Stepwise changes to a minibinder for a DUF1836 domain-containing protein

The target is a DUF1836 domain-containing protein from Bacillota.

Target sequence: MGKVEKLRELSDQLKFPDYNGFPDIELYMDQVLDFLSRSKTSLRDDDRLSSAMVNNYIKADVLPRARGKKYSREHLVYLSIILRLKQVLSVKDTGYLIKVSKHRKTDEEFYESFRSMVETCATALSERALNSEEHLPEIAMRLAVESYLCKIASEYIIDNISSYPDDESDKKLSRPDNTENQK

Starting binder: NKDFKSEEEIFEAMLKAFIEKLEELMDELKKGEITSEELFKAITDFISKLMDAFEEALKKLNQ

Predicted starting complex, target first:
């Protein structure tokens, strides 16, 4: 049995459409839920997008409001990213990171940058697994701890973005103060 | 480098080292000594080194 081949097959299941794969028409909620259910955001079937979740993201100002109960390609872009990032980060931190990362980008540029980053990371992970001689429980443990450390690093950077700007275009964006706003 | 008495002590040492490294790297970024790209590489390289040290410490503990 090729454990590496099985891992690669599962990684392929996590790929999501390019920007032009999103319908360029307005959708009702049930159509949004149906469309997004076609791509897995997790290898486990334990987190399905619901209308309550979409409404909560709108209330949290992480997702734009619908226009007359209809959702656009923009909503599909945001939801695709939210559904993946929320598995690692809080909804609040996800929203902030999307806001600062999307600054001065079209929806297409932002989405394709995110998709490319996911694919690059997934490829690098697959290549590490192909070259690993470790026992599967040890591989699982190492990946779990690395994921934990990466989450800590991401949260630490998010907490400090307004304090450590790395380019001039980000000066206009500030992280919401945790003491001022409880989203 | 240290003789640890439990898995908890090893894990705590790992976390402390990681947080200290993050603080150092963010300070370097603020001073312009590294770029955002260099920050990312430094974080990922340090995580790899830290995991190797963590696994080695666990092996010593069980000997």

Every structure and outcome here comes from computational prediction, and none has been measured in an assay.

Step 1. The replacement is S48R, in the binder's second helix, where Ser48 only grazes the target's Arg142. The predicted effect of S48R on binding is neutral. The arginine makes no more of that contact than the serine does, and elsewhere the binder's Leu15 loses touch with the target's Tyr148. Position 48 seems peripheral enough to accept a long, charged side chain, but the starting binder remains the best design so far.

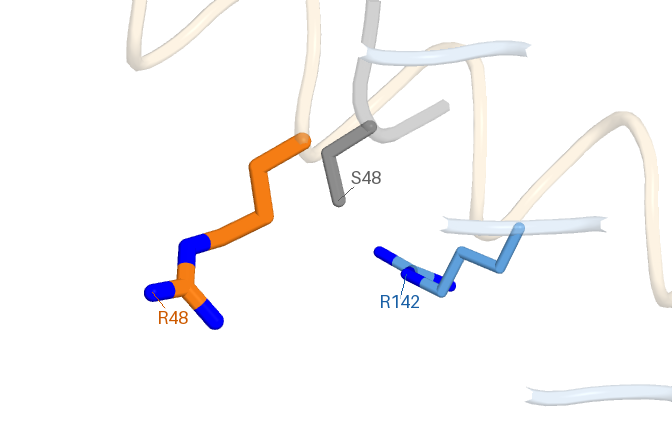
S48R beside the target's Arg142, with the old side chain in gray, the new one in orange and target residues in blue. Throughout, dashed lines are the polar contacts of just the one model drawn; the text follows the consensus of the predictions, so the two can differ.

Step 2. L29A+I47D+L50R changes both helices. Leu29 rests on the target's Tyr164, Ile47 lies against its Glu146 and Leu149, and Leu50 brushes Leu149. Compared with the best design so far, this combination produces far looser predicted binding and is dropped. The variant cannot be placed on the target with confidence. Putting charges beside the nonpolar Leu149, including an aspartate near Glu146, is a plausible cause, though the three replacements cannot be separated.

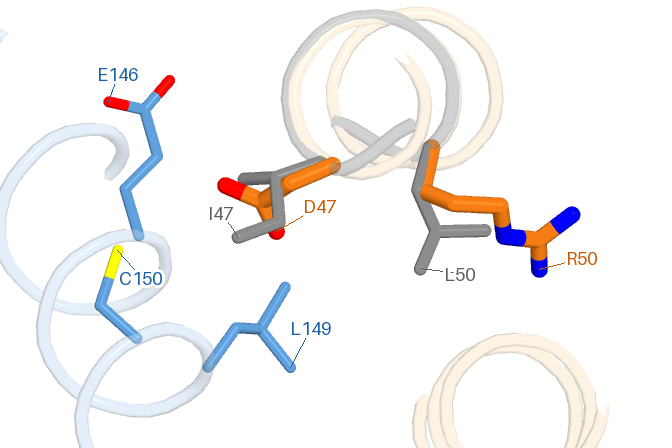
I47D and L50R near the target's Glu146, Leu149 and Cys150, with the variant laid onto the earlier design's pose.

Step 3. S48T returns to the serine that sits just within reach of the target's Arg142. The S48T variant shows essentially unchanged binding in the model and is not kept. Threonine makes the same faint contact, and the binder's Leu15 again slips off the target's Tyr148. An extra methyl group apparently finds nothing useful to do here.

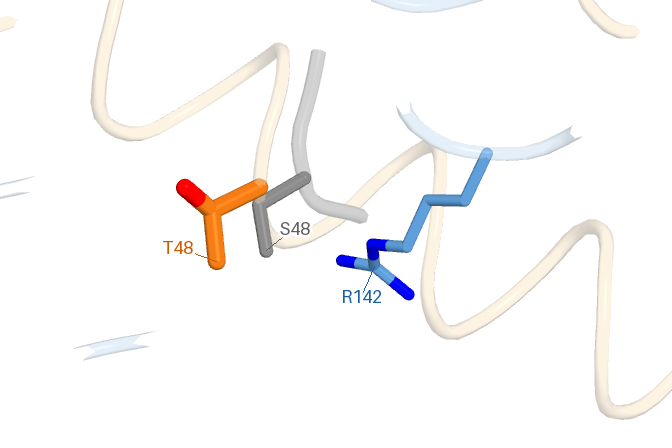
S48T next to the target's Arg142.

Step 4. F18R replaces a first-helix phenylalanine that nestles against the target's Leu149, Ile152 and Ala153. Under F18R, predicted affinity goes down sharply, so Phe18 stays. No reliable bound arrangement emerges. Those target side chains are all hydrocarbon, and an arginine among them would probably have to shed water with no partner to compensate its charge.

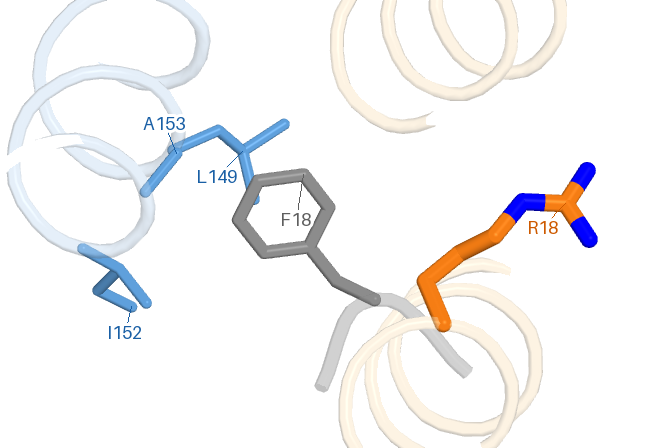
F18R with the target's Leu149, Ile152 and Ala153.

Step 5. F18Y adds a hydroxyl to the same ring, on the same patch of Leu149, Ile152 and Ala153. The variant is predicted to behave much like the best design so far and is not adopted. Tyr18 keeps Leu149 and Ile152, gives up Ala153, and forms a hydrogen bond to the backbone of Leu149. The binder's Lys30 also reaches the target's Ser163. Unlike arginine, tyrosine preserves an uncharged aromatic ring and finds a partner for its polar group, which may explain why it is tolerated.

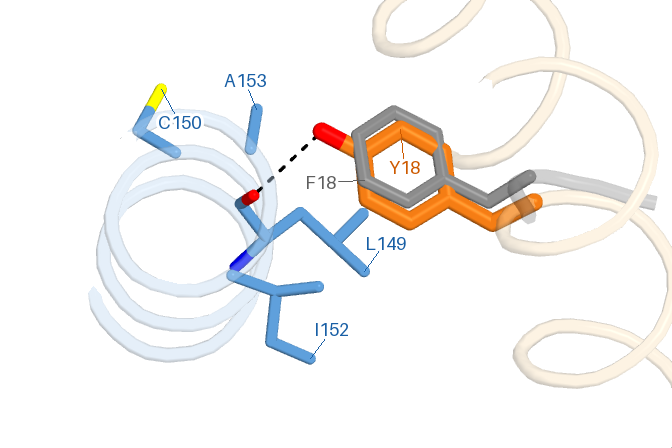
F18Y among the target's Leu149, Cys150, Ile152 and Ala153.

Step 6. T35N falls in the loop between the binder's helices, where Thr35 has no lasting contact with the target. The computed effect on binding is neutral, and the threonine is retained. Asn35 stays clear of the target too, as might be expected when one small polar residue replaces another away from the interface.

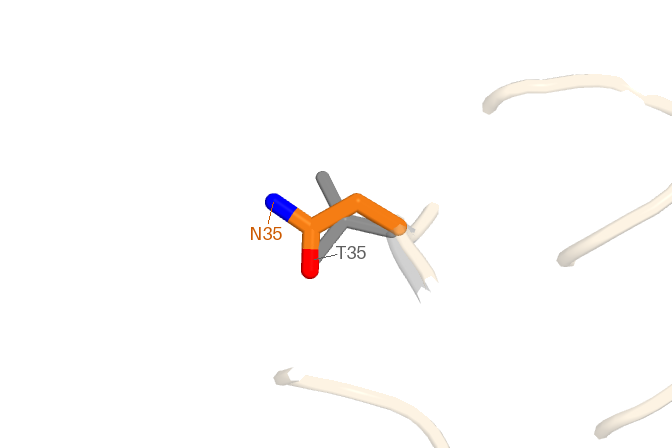
T35N, with the old binder laid onto the new pose and no target residue close enough to draw.

Step 7. F18E+L22Y+M51S alters three nonpolar contacts. Phe18 covers the target's Leu149, Ile152 and Ala153, Leu22 meets Ala153 and Tyr156, and Met51 spans Arg142, Val145 and Glu146. Together the replacements produce much looser modelled binding than the best design so far and are discarded. There is no trustworthy pose to inspect. Given step 4, a charge at position 18 is a reasonable suspect, but this result does not judge Tyr22 or Ser51 individually.

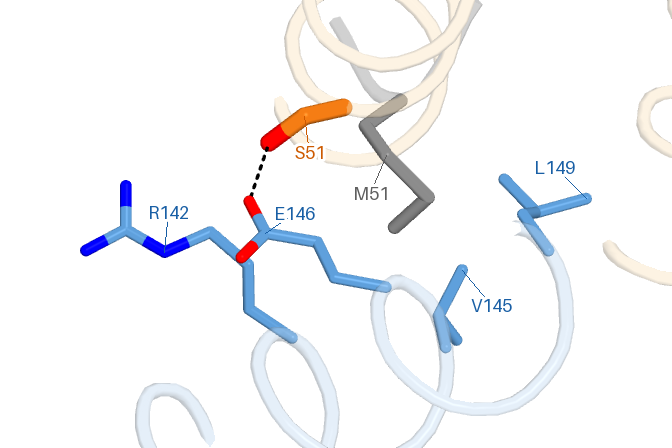
M51S near the target's Arg142, Val145, Glu146 and Leu149.

Step 8. L50V shortens a second-helix leucine that makes only glancing contact with the target's Leu149. The L50V variant shows about the same predicted binding, and Leu50 is left in place. Valine touches Leu149 just as lightly, so there is probably little packing to lose as long as the side chain stays nonpolar.

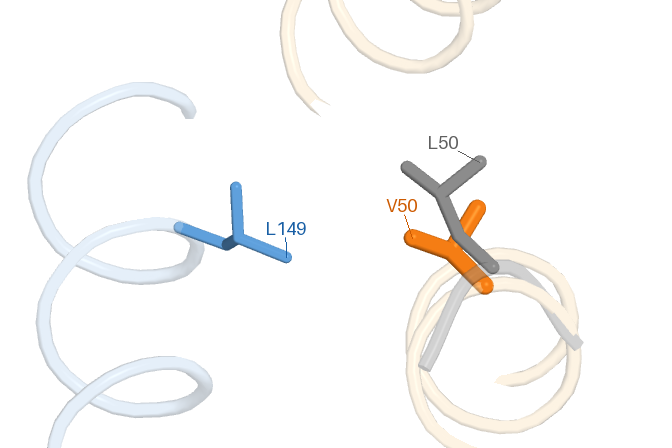
L50V beside the target's Leu149.

Step 9. In L15E+E23P+S48R, the outgoing Leu15 leans on the target's Tyr148, Glu23 leans on Tyr156, and Ser48 skims Arg142. Under this combination, predicted affinity goes up, and all three replacements enter the best design so far. Glu15 still lies against Tyr148 and now hydrogen-bonds to it. Pro23 keeps the contact with Tyr156, although proline usually strains a helix, and Arg48 remains marginal. The new hydrogen bond is an appealing explanation, since S48R alone makes no clear difference, but neither L15E nor E23P is tested separately.

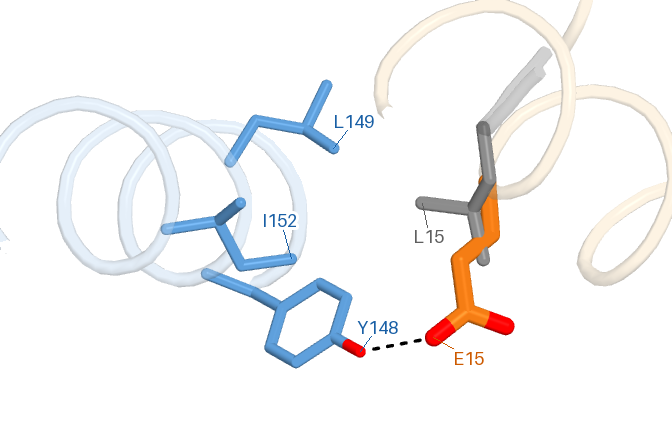
L15E with the target's Tyr148, Leu149 and Ile152.

Step 10. E55M removes a second-helix glutamate that lies against the target's Arg142 and forms a salt bridge with it. Variant E55M is predicted to be an improved binder and is carried forward. Met55 settles against the target's Glu138, while the binder's Met26 loses contact with Tyr164. Why would giving up a salt bridge help? In the starting design Glu55 also sits close to the target's Glu134, and Glu138 is nearby, so a neutral side chain may relieve repulsion while adding some packing.

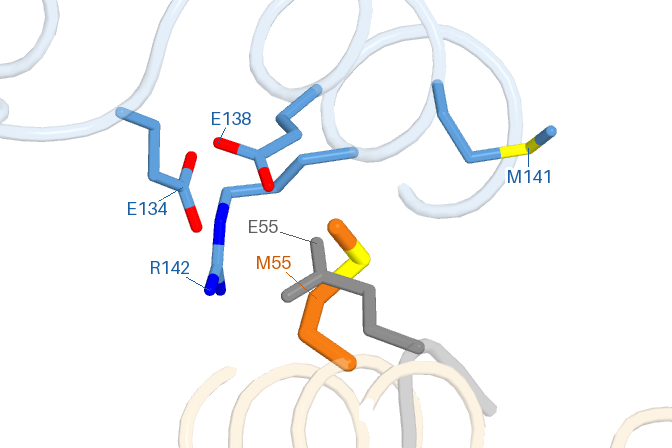
E55M near the target's Glu134, Glu138, Met141 and Arg142.

Step 11. F11V shrinks a residue early in the first helix, where Phe11 now presses against the target's Val145 and Tyr148. The predicted effect on binding is strongly negative, so the phenylalanine stays. Val11 makes no persistent contact with the target. Valine is hydrophobic too, but it seems too short to reach the surface that the ring covers.

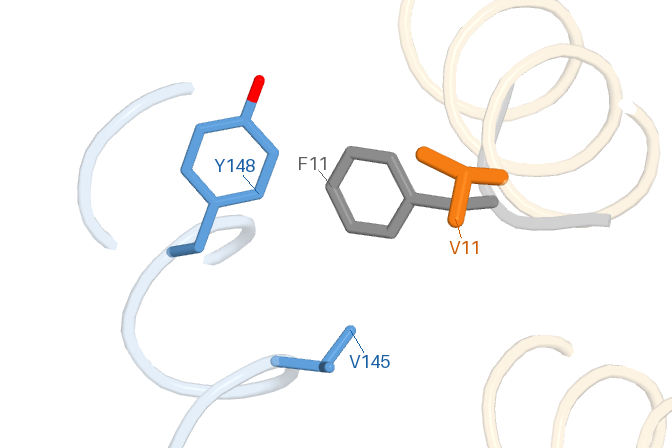
F11V with the target's Val145 and Tyr148.

Step 12. M55W puts a large, rigid ring in place of the methionine that touches the target's Glu138. Compared with the best design so far, M55W produces looser predicted binding, and Met55 is kept. Trp55 actually touches more of the target, reaching Glu138, Met141 and Arg142, and the binder's Met26 regains Tyr164. The contacts do not explain the loss, though a flexible chain may fit this charged surface more easily than an indole.

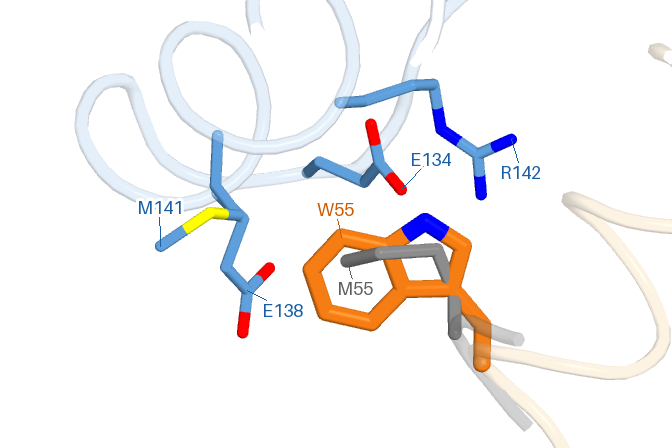
M55W among the target's Glu134, Glu138, Met141 and Arg142.

Step 13. I43V takes one carbon from a second-helix isoleucine in light contact with the target's Ala153 and Ile157. The I43V variant shows reduced binding in the model and is set aside. Val43 still grazes Ala153 but no longer reaches Ile157. Even a faint contact may matter when it closes off a hydrophobic patch, or the extra carbon may help the binder's own helices pack.

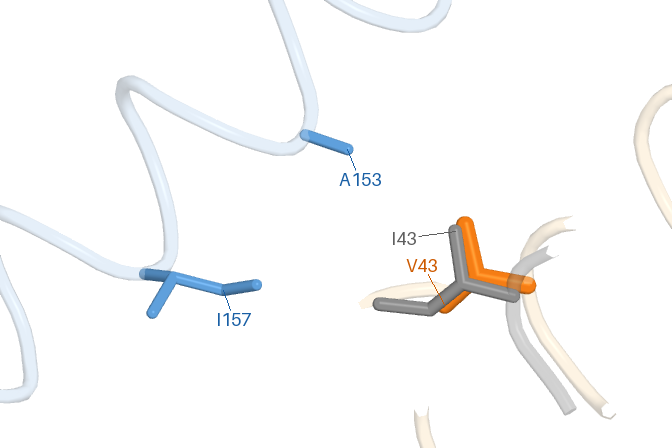
I43V near the target's Ala153 and Ile157.

Step 14. F18I+L22P+L39Y involves two neighbors on the first helix and one residue on the second. Phe18 sits on the target's Leu149, Ile152 and Ala153, Leu22 on Ile152, Ala153 and Tyr156, and Leu39 has no regular target contact. Under these replacements, computed affinity drops steeply, and none is kept. The bound position becomes too uncertain to read contacts from. Losing the ring at 18 could weaken the central packing, and a proline at 22, directly before Pro23, could disrupt the helix, but no single replacement can be blamed.

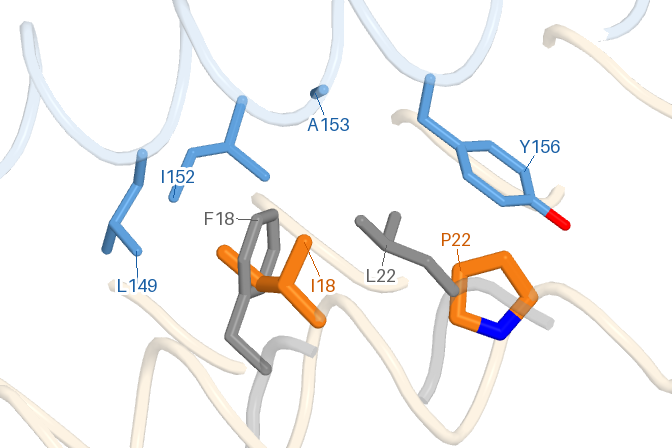
F18I and L22P with the target's Leu149, Ile152, Ala153 and Tyr156.

Step 15. M51A cuts back the methionine that stretches across the target's Arg142, Val145 and Glu146. Variant M51A behaves as an improved binder in the prediction and becomes the best design so far. Ala51 touches only Glu146, but other binder residues gain contacts: Leu29 with the target's Tyr164, and Ile47 with Cys150. Arg48 also comes near the target's Arg128, a pairing of like charges that is unlikely to help. A smaller, helix-friendly residue may let the second helix seat better, which also suggests that lost bulk at 51 is not what goes wrong in step 7.

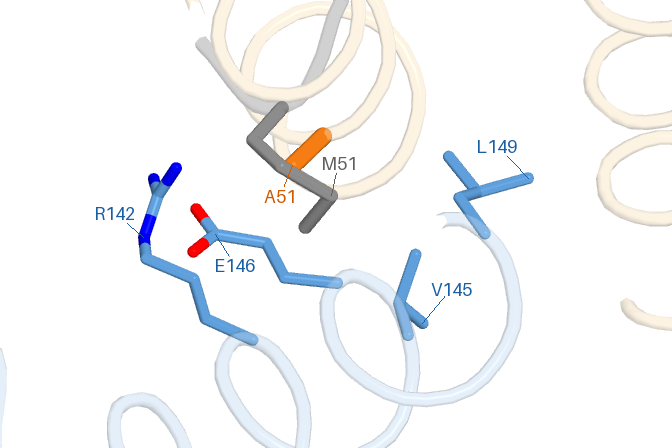
M51A beside the target's Arg142, Val145, Glu146 and Leu149.

Step 16. L29F enlarges the leucine near the end of the first helix that rests on the target's Tyr164. The predicted effect on binding is neutral, so Leu29 stays. Phe29 holds no stable contact with the target, while the binder's Lys30 gains a hydrogen bond to the target's Asn160. The two changes may offset each other, or this edge of the interface may simply contribute little.

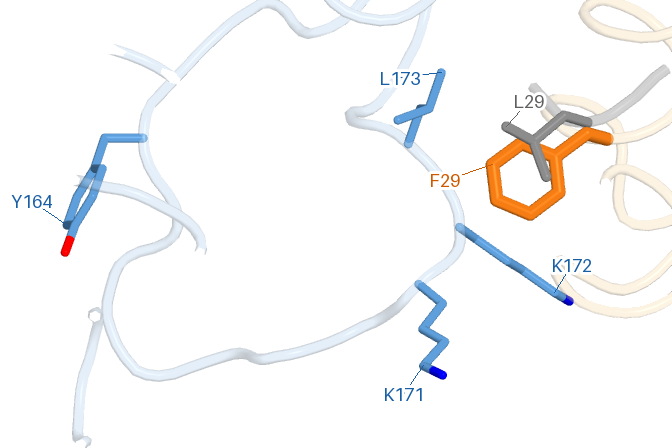
L29F with the target's Tyr164, Lys171, Lys172 and Leu173.

The best design overall comes from step 15 and carries L15E+E23P+S48R+M51A+E55M. It is predicted to bind far better than the starting binder, with a confidently modelled interface.

Final binder: NKDFKSEEEIFEAMEKAFIEKLPELMDELKKGEITSEELFKAITDFIRKLADAFMEALKKLNQ

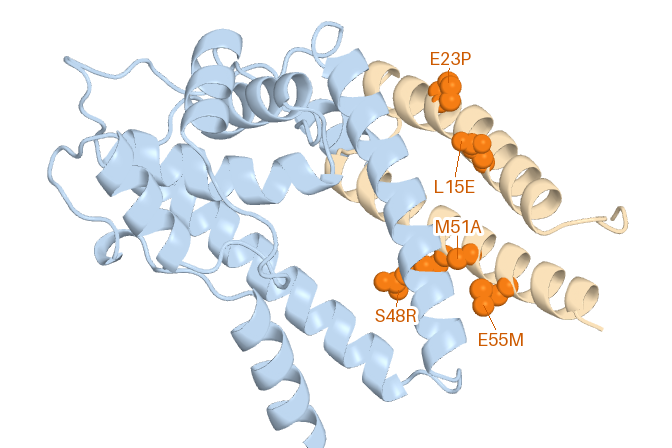
The whole final complex, with the target in pale blue, the binder in pale orange and the side chains that differ from the start as orange spheres.

For this target, the predictions favor a binder that covers the helical face from Val145 to Ile157 with nonpolar side chains. Binder position 11 needs reach, as phenylalanine provides against the target's Tyr148, and position 18 suits phenylalanine or tyrosine against Leu149 and Ile152. The binder's Met14, Leu22, Ile47, Leu50 and Phe54 complete that surface, and isoleucine is preferred to valine at 43. Around it, the best design hydrogen-bonds through Glu15 to the target's Tyr148 and through Lys30 to Ser163, and pairs Asp52 with Arg142, though none of these is tested alone. On the second helix, the predictions favor alanine over methionine at 51, and a flexible, neutral methionine at 55 near the target's Glu138.

The changes to avoid are a charge at 18, a short side chain at 11, and glutamate or tryptophan at 55. Charges at 47 and 50 and proline at 22 are also suspect, although they appear only in combinations. Positions 29, 35 and 48 look tolerant of the single replacements tried and offer little predicted gain.